# Substitutions in a minibinder against alkylmercury lyase

The target is alkylmercury lyase from Streptomycetaceae, possibly a single domain of it: MRITVLTVPECPNAPLALERITAALAGRTPKVELVEVHDQEQAAEHGMTGSPTILLDGVDLFPPAGAAASVSCRLYRDADGTVAGAPSVAALREAFTGAGRAETRAPANCSPP

The starting minibinder is: GDDDEDFSEEELRLIRKQKKMFKKEFEEFKEEIKENFSEEEYKEQLEFEKKNQERSLNFFKKKIRQNR

A model of the two together, with the target as the first chain:
């Protein structure tokens, strides 16, 4: 498991993202790397859709709808409607466990046998 | 006072196009943080994004000069 944080120089939200990632890992020690991106060309090459972007094994865990590569600030909206510069610890923890909650959308039956 | 005096008309068009894109992105960002951030967080995030766009624009201008 490799976590990549894509950021622009001096982004105040990158430290927040790193702290929340560490908390969500709960003592696990995967490779975590910080990659600094300086322009639109590099953003496109790395898959940054705003700073910070968080990749797990090269895949954006929180893909924005209609995302274009961008060096601009990126915001995250939590399930409770809170907006912040990084995903919540709870959201990150769910994403790191492989999103094993496949039943959130359309359960066929409310009463199992 | 910006150092735009040495750019050709074609180069100035590229710079204005980039500025327009950044301005649109800035206004969208401002609207998103207005609803949910404290006044202190709002000011901090706006100030950073403004500096970030200035840095990115300066980098864009340097690339234009290098391509001459």
């Amino acid at each position: 498991m490799r976590i990549t944080v894509l950021t622009v120089p001096e982004c105040p939200n990158a430290p927040l993202a790193l702290e929340r990632i560490t908390a969500a890992l709960a003592g696990r020690t995967p490779k975590v790397e910080l990659v600094e991106v300086h322009d639109q060309e590099q953003a496109a090459e790395h898959g940054m859709t705003g700073s910070p972007t968080i990749l797990l094994d090269g895949v954006d865990l929180f893909p924005p709808a209609g995302a274009a590569a961008s060096v601009s600030c990126r915001l995250y909206r939590d399930a409770d409607g809170t907006v912040a510069g990084a995903p919540s610890v709870a959201a990150l923890r769910e994403a790191f466990t492989g999103a094993g909650r496949a039943e959130t959308r359309a359960p066929a039956n409310c009463s199992p046998p | 006072g910006d150092d735009d005096e040495d750019f050709s008309e074609e180069e100035l068009r590229l710079i204005r196009k980039q500025k327009k894109m950044f301005k649109k992105e800035f206004e969208e960002f401002k609207e998103e943080i207005k609803e949910n951030f404290s006044e202190e967080e709002y000011k901090e995030q706006l100030e950073f994004e403004k500096k970030n766009q200035e840095r990115s624009l300066n980098f864009f201008k340097k690339k234009i000069r290098q391509n001459r």

Every structure and outcome here is a computed prediction, and no binding has been measured.

1. What happens when the binder takes G to N at position 1 and F to Y at position 29? Result: the mutant ranks higher and becomes the parent sequence, the running best on which further substitutions are made. Y29, in the binder's second helix, rests against the target's C73 and L75 just as F29 did. Position 1 makes no lasting contact either way, so the contacts do not explain the gain.

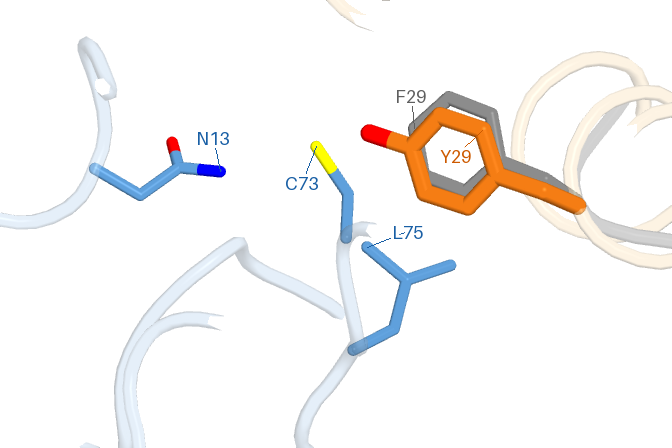
F to Y at binder position 29 near target N13, C73 and L75, with the old side chain gray, the new one orange and target residues blue. In every panel, a dashed line is a polar contact in that particular model; the description keeps to bonds found in a majority of the models.

2. How do E to V at position 49 and R to Q at position 55 fare? Result: the mutant ranks far lower, with no reliable placement on the target. In the parent's third helix, E49 hydrogen bonds to the target's S72 and C73 backbone, while R55 bonds to the target's P9 backbone and forms a salt bridge with its E10. Valine's side chain cannot hydrogen bond and glutamine has no charge, so either could be responsible.

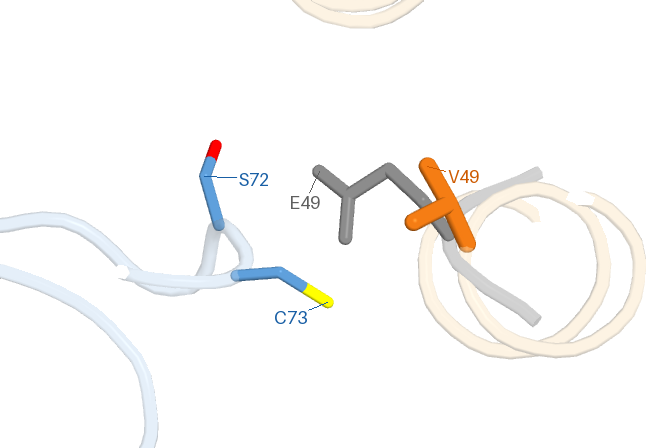
E to V at binder position 49, with target S72 and C73.

3. What about F to L at position 37 with E to Y at position 49? Result: the pair is expected to hurt badly, and the binding pose becomes uncertain. The parent's F37 lies in a loop, against the target's L75, V83 and A84. Leucine may cover that patch less well, and tyrosine's bulky ring is unlikely to reproduce the hydrogen bonds of binder E49.

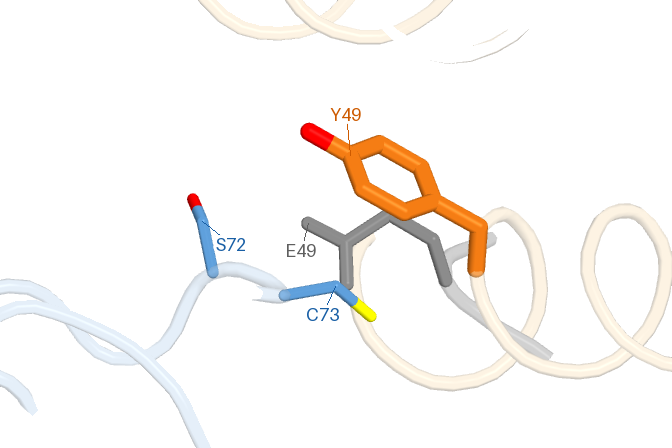
E to Y at binder position 49, with target S72 and C73.

4. What is the effect of E to N at position 25 and R to M at position 55? Result: this mutant ranks lower and has no trustworthy pose. Binder E25 hydrogen bonds to the target's S72, which the shorter asparagine may not reach. Methionine keeps much of the length of R55, but lacks the charged tip that pairs with target E10.

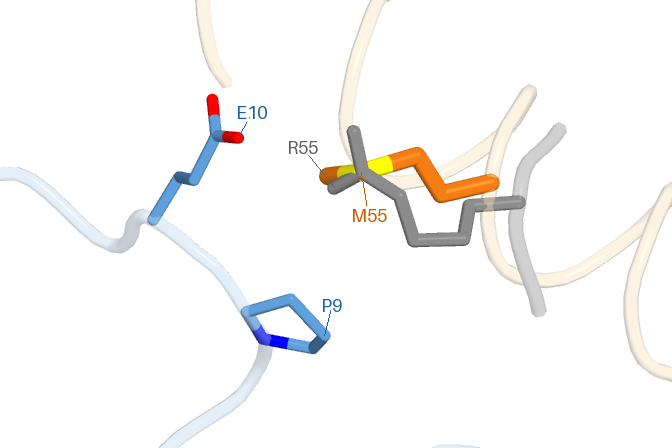
R to M at binder position 55, with target P9 and E10.

5. Suppose we make Q to N at position 18, I to Y at position 33 and F to H at position 37? Result: the three are predicted to destabilize the complex greatly, leaving its geometry unresolved. Binder Q18 only grazes the target's Q40, but I33 and F37 both lean on target L75. A bulkier residue and a more polar one may fit that hydrophobic spot poorly.

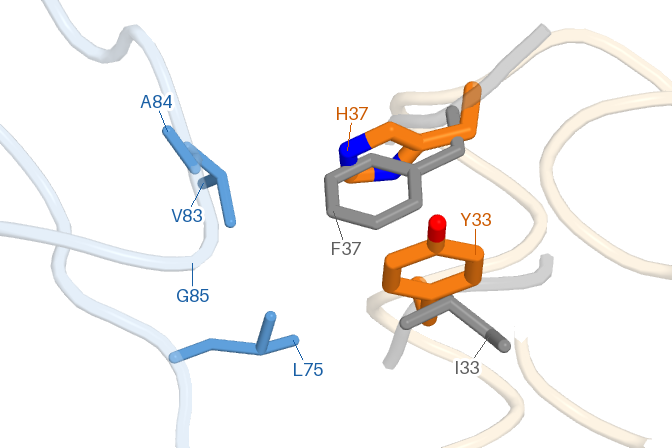
F to H at binder position 37 and I to Y at position 33, overlaid on the parent's pose, with target L75, V83, A84 and G85.

6. How does the binder respond to M to I at position 21 and R to Y at position 55? Result: it ranks far lower, and the model cannot settle on a pose. Binder M21 has only a light contact with target Q40. Losing the R55 salt bridge to target E10 is a plausible cause, though arginine has never been replaced on its own.

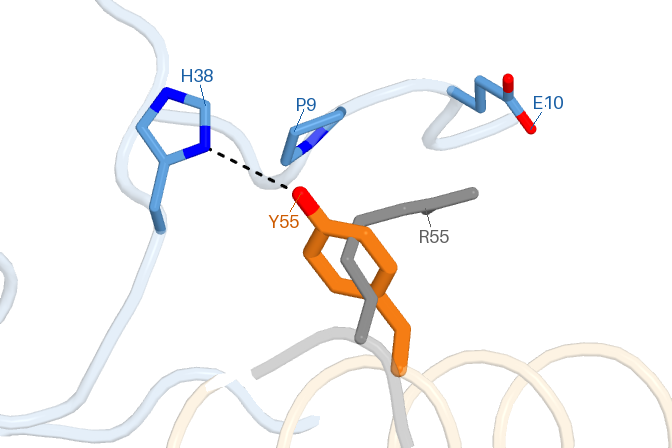
R to Y at binder position 55, with target P9, E10 and H38.

7. What does F to L at position 48 do by itself? Result: the substitution is expected to hurt severely, and no dependable pose remains. From the binder's third helix, F48 nestles among the target's V8, E10, C11, P12 and C73. Leucine is also hydrophobic, so the size and flat shape of the ring probably matter.

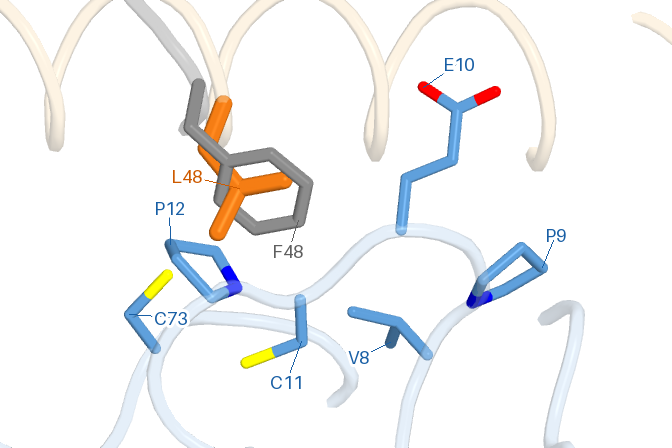
F to L at binder position 48, with target V8 through P12 and C73.

8. What comes of E to Q at position 11, F to Y at position 59 and R to Q at position 68? Result: the combination is predicted to stabilize the complex, and all three are carried forward. Binder Y59 keeps the ring's contact with target H38 and D39 and adds a hydrogen bond to target Q42. That suits a polar surface and may explain the gain, although the other two substitutions, which make no steady contact, could contribute.

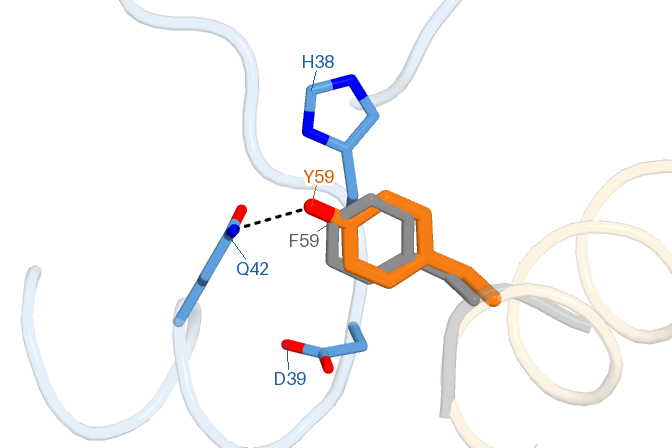
F to Y at binder position 59, with target H38, D39 and Q42.

9. And L to E at position 14, in the second helix? Result: the mutant ranks far higher and becomes the parent sequence. Neither residue holds a contact with the target. Elsewhere, binder F22 now meets target Q40, and binder Q53 hydrogen bonds to target S72. The effect seems indirect, perhaps a shift in how the helices sit, but the contacts do not show how it arises.

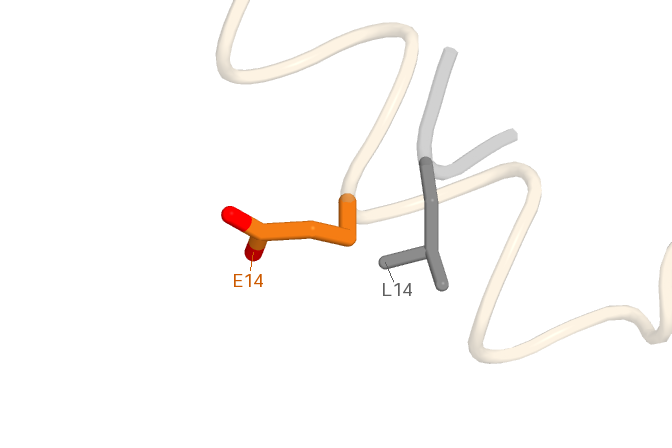
L to E at binder position 14, with no target residue near enough to draw.

10. What if we pair E to D at position 49 with S to L at position 56? Result: a large destabilization of the complex is predicted. Binder D49 keeps the charge but loses the hydrogen bonds to target S72 and C73, suggesting that reach matters. Binder L56 presses against target V71, where serine made only light contact. Binder Q18, M21 and F22 all leave target Q40, and a new hydrogen bond from binder Y29 to target N13 does not compensate.

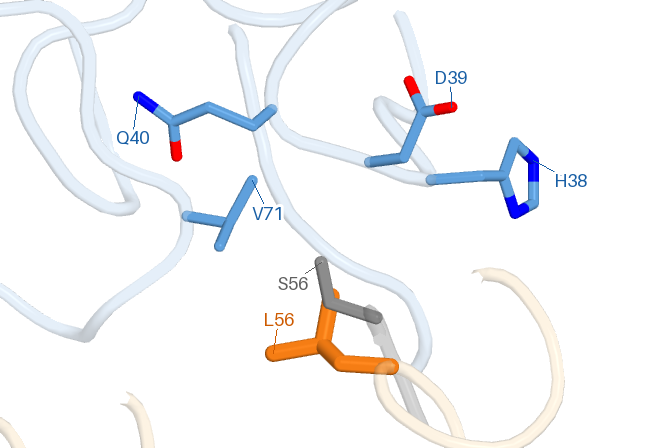
S to L at binder position 56, with target H38, D39, Q40 and V71.

11. How does F to L at position 48 fare in the current parent sequence? Result: it ranks far lower here too, again without a credible pose. The substitutions adopted since mutant 7 evidently do not relieve the need for the ring that sits between the target's V8 to P12 loop and its C73.

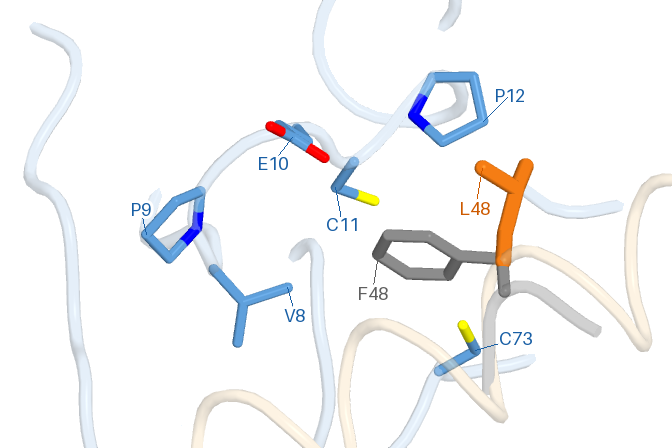
F to L at binder position 48 in the updated parent, with target V8 through P12 and C73.

12. What follows from F to M at position 60 and K to R at position 61? Result: the pair is expected to hurt. Binder F60 brushes the target's D39 and E41, M60 loses even that, and position 61 stays clear of the target. The binder's F22 also leaves target Q40, and its Q53 loses the bond to target S72. The ring may help position the helices, though its role is not isolated.

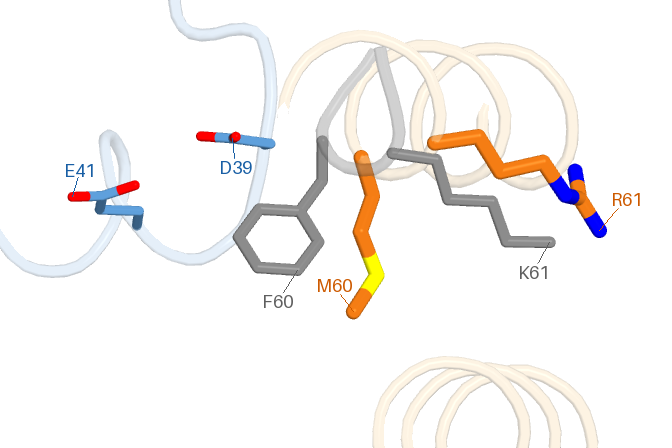
F to M at binder position 60 and K to R at position 61, with target D39 and E41.

13. Where do Q to M at position 18 and K to R at position 63 leave the design? Result: far lower in rank than the parent. Binder R63 preserves the salt bridges to target D39 and E41, but M18 gives up the contact with target Q40, as does binder F22. Binder Q53 loses its bond to target S72, and binder R55 trades the target's H38 backbone for that of P9. Position 18 is the more obvious suspect, but arginine's bulk could also shift the pose.

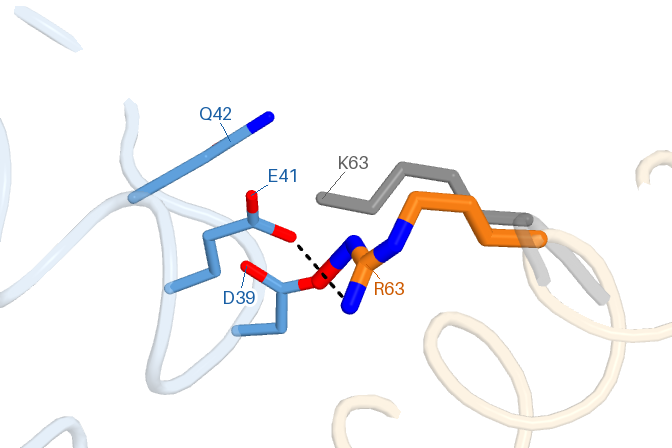
K to R at binder position 63, with target D39, E41 and Q42.

14. What do I to L at position 33 and Q to G at position 45 bring? Result: they are expected to help, and both join the parent sequence. Binder L33 touches target L75 more lightly than isoleucine did, and G45 drops a faint contact with target P12 and N13. With contact only being lost, the interface offers no clear reason for the improvement.

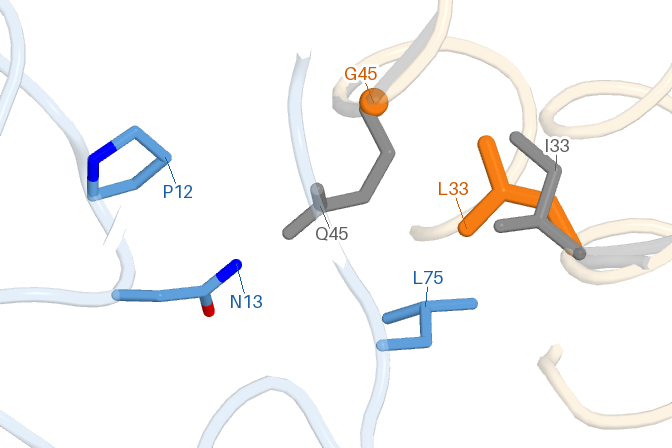
I to L at binder position 33 and Q to G at position 45, with target P12, N13 and L75.

15. How about E to M at position 32, F to K at position 37 and F to M at position 60? Result: the mutant ranks lower. Binder M32 still lies against target L75, while K37 exchanges hydrophobic contact with target L75 and V83 for a hydrogen bond to the V83 backbone. Binder M60 barely reaches target D39, where F60 now rests on both D39 and E41, and binder F22 leaves target Q40. Either lost ring could account for the drop.

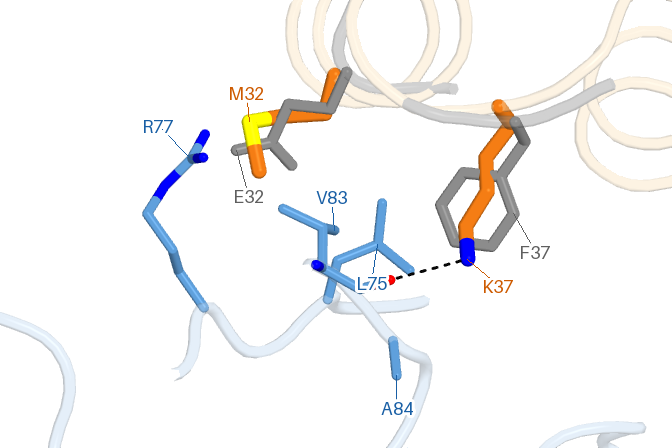
F to K at binder position 37 and E to M at position 32, with target L75, R77, V83 and A84.

16. What happens with Y to I at position 29, F to Y at position 37 and F to W at position 48? Result: together they are predicted to destabilize the complex. Binder I29 loses target L75, and Y37 only skims the patch around target V83. Binder W48 keeps target V8, C11 and P12 but loses E10 and C73, so a bigger ring need not fit better. The binder's E25, E49 and N52 also shed contacts, suggesting a generally looser fit.

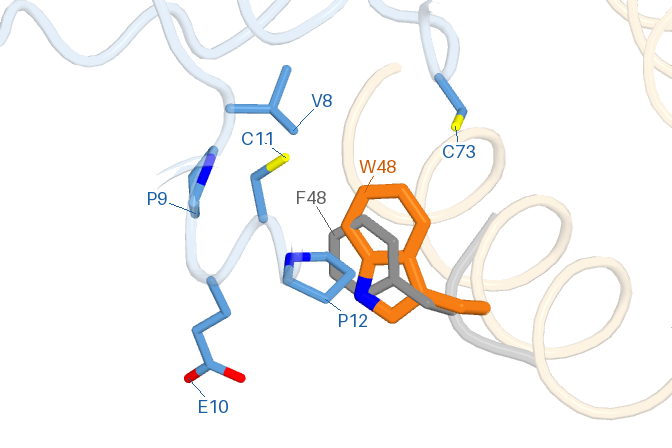
F to W at binder position 48, with target V8 through P12 and C73.

17. What is the outcome of E to R at position 32 and N to D at position 52? Result: the mutant ranks far lower. Binder R32 retains the contact with target L75. Binder D52 stays beside target V8 but loses the hydrogen bond to the target's V71 backbone, plausibly because aspartate cannot donate one as asparagine does. Binder F22 also leaves target Q40, and the charge reversal at position 32 may add to the cost.

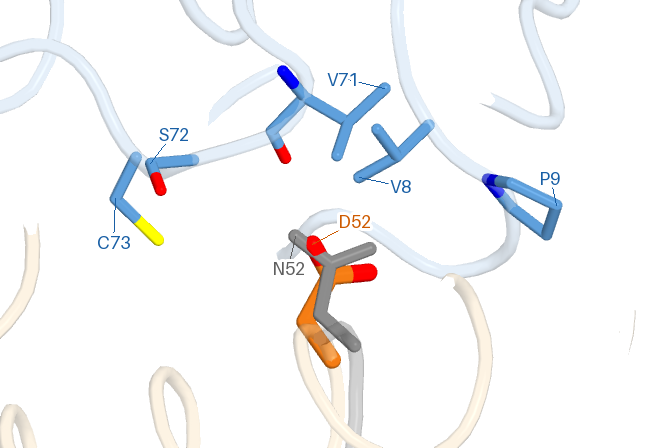
N to D at binder position 52, with target V8, P9, V71, S72 and C73.

18. How do F to Y at position 22 and E to G at position 49 compare with the parent? Result: they are expected to hurt greatly. Binder Y22 keeps target V71 but loses Q40, and G49 has no side chain to bond with target S72 or C73. The binder's Q18, E25 and N52 also lose contacts with target Q40, S72 and V8, respectively, while its K63 settles against target D39. Removing the glutamate may loosen a wider network.

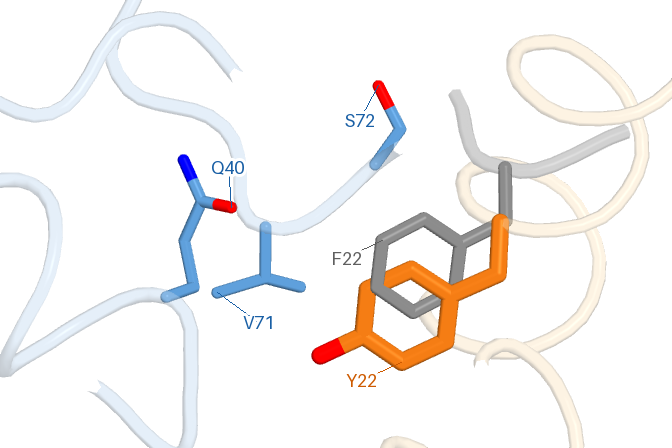
F to Y at binder position 22, with target Q40, V71 and S72.

19. What does S to Q at position 56 do alone? Result: it is predicted to destabilize the complex sharply. Binder S56 sits lightly against the target's H38, D39, Q40 and V71, whereas Q56 presses on V71 only. Binder F22 loses target Q40, and binder F60 loses target D39 and E41. As with leucine in mutant 10, a larger side chain probably wedges the surfaces apart.

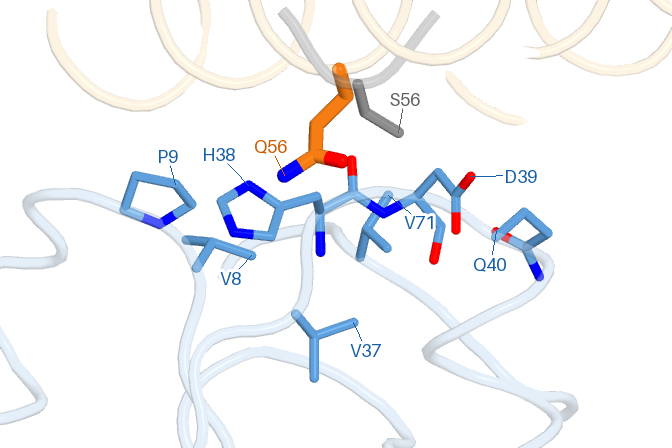
S to Q at binder position 56, with target V8, P9, V37, H38, D39, Q40 and V71.

The best design overall is mutant 14, which carries the substitutions of mutants 1, 8 and 9 as well as its own. It ranks far higher than the start, and its interface is predicted with confidence.

Its sequence is: NDDDEDFSEEQLREIRKQKKMFKKEFEEYKEELKENFSEEEYKEGLEFEKKNQERSLNYFKKKIRQNQ

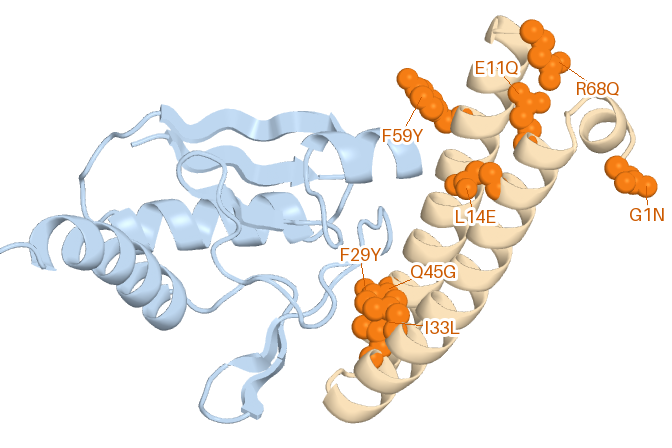
The final complex, with the target pale blue, the binder pale orange and side chains that differ from the start as orange spheres.

What does this target want from a binder? The predictions most clearly favor phenylalanine at binder position 48, between the target's V8 to P12 loop and C73, and a small residue such as serine at position 56. Nearby, they favor hydrogen bonds from binder E25, E49, N52 and Q53 to the target's S70 to C73 stretch. Every replacement of binder E49, R55 or F37 ranks lower, though always alongside another substitution.

Around this center, the favored design covers target L75 and V83 with binder Y29, E32, N36 and F37, and target P9 with binder R55. It meets target Q40 with binder Q18, M21 and F22. The target's acidic D39 and E41 take a positive charge from binder K63 and a ring from F60, while binder Y59 reaches target Q42 with its hydroxyl. Glutamate is also strongly favored over leucine at binder position 14, despite making no contact.

The predictions argue against shrinking the ring at binder position 48 or enlarging position 56. More tentatively, they disfavor a shorter or uncharged residue at position 49, aspartate at 52, methionine at 60, and changes that pull binder F22 away from target Q40.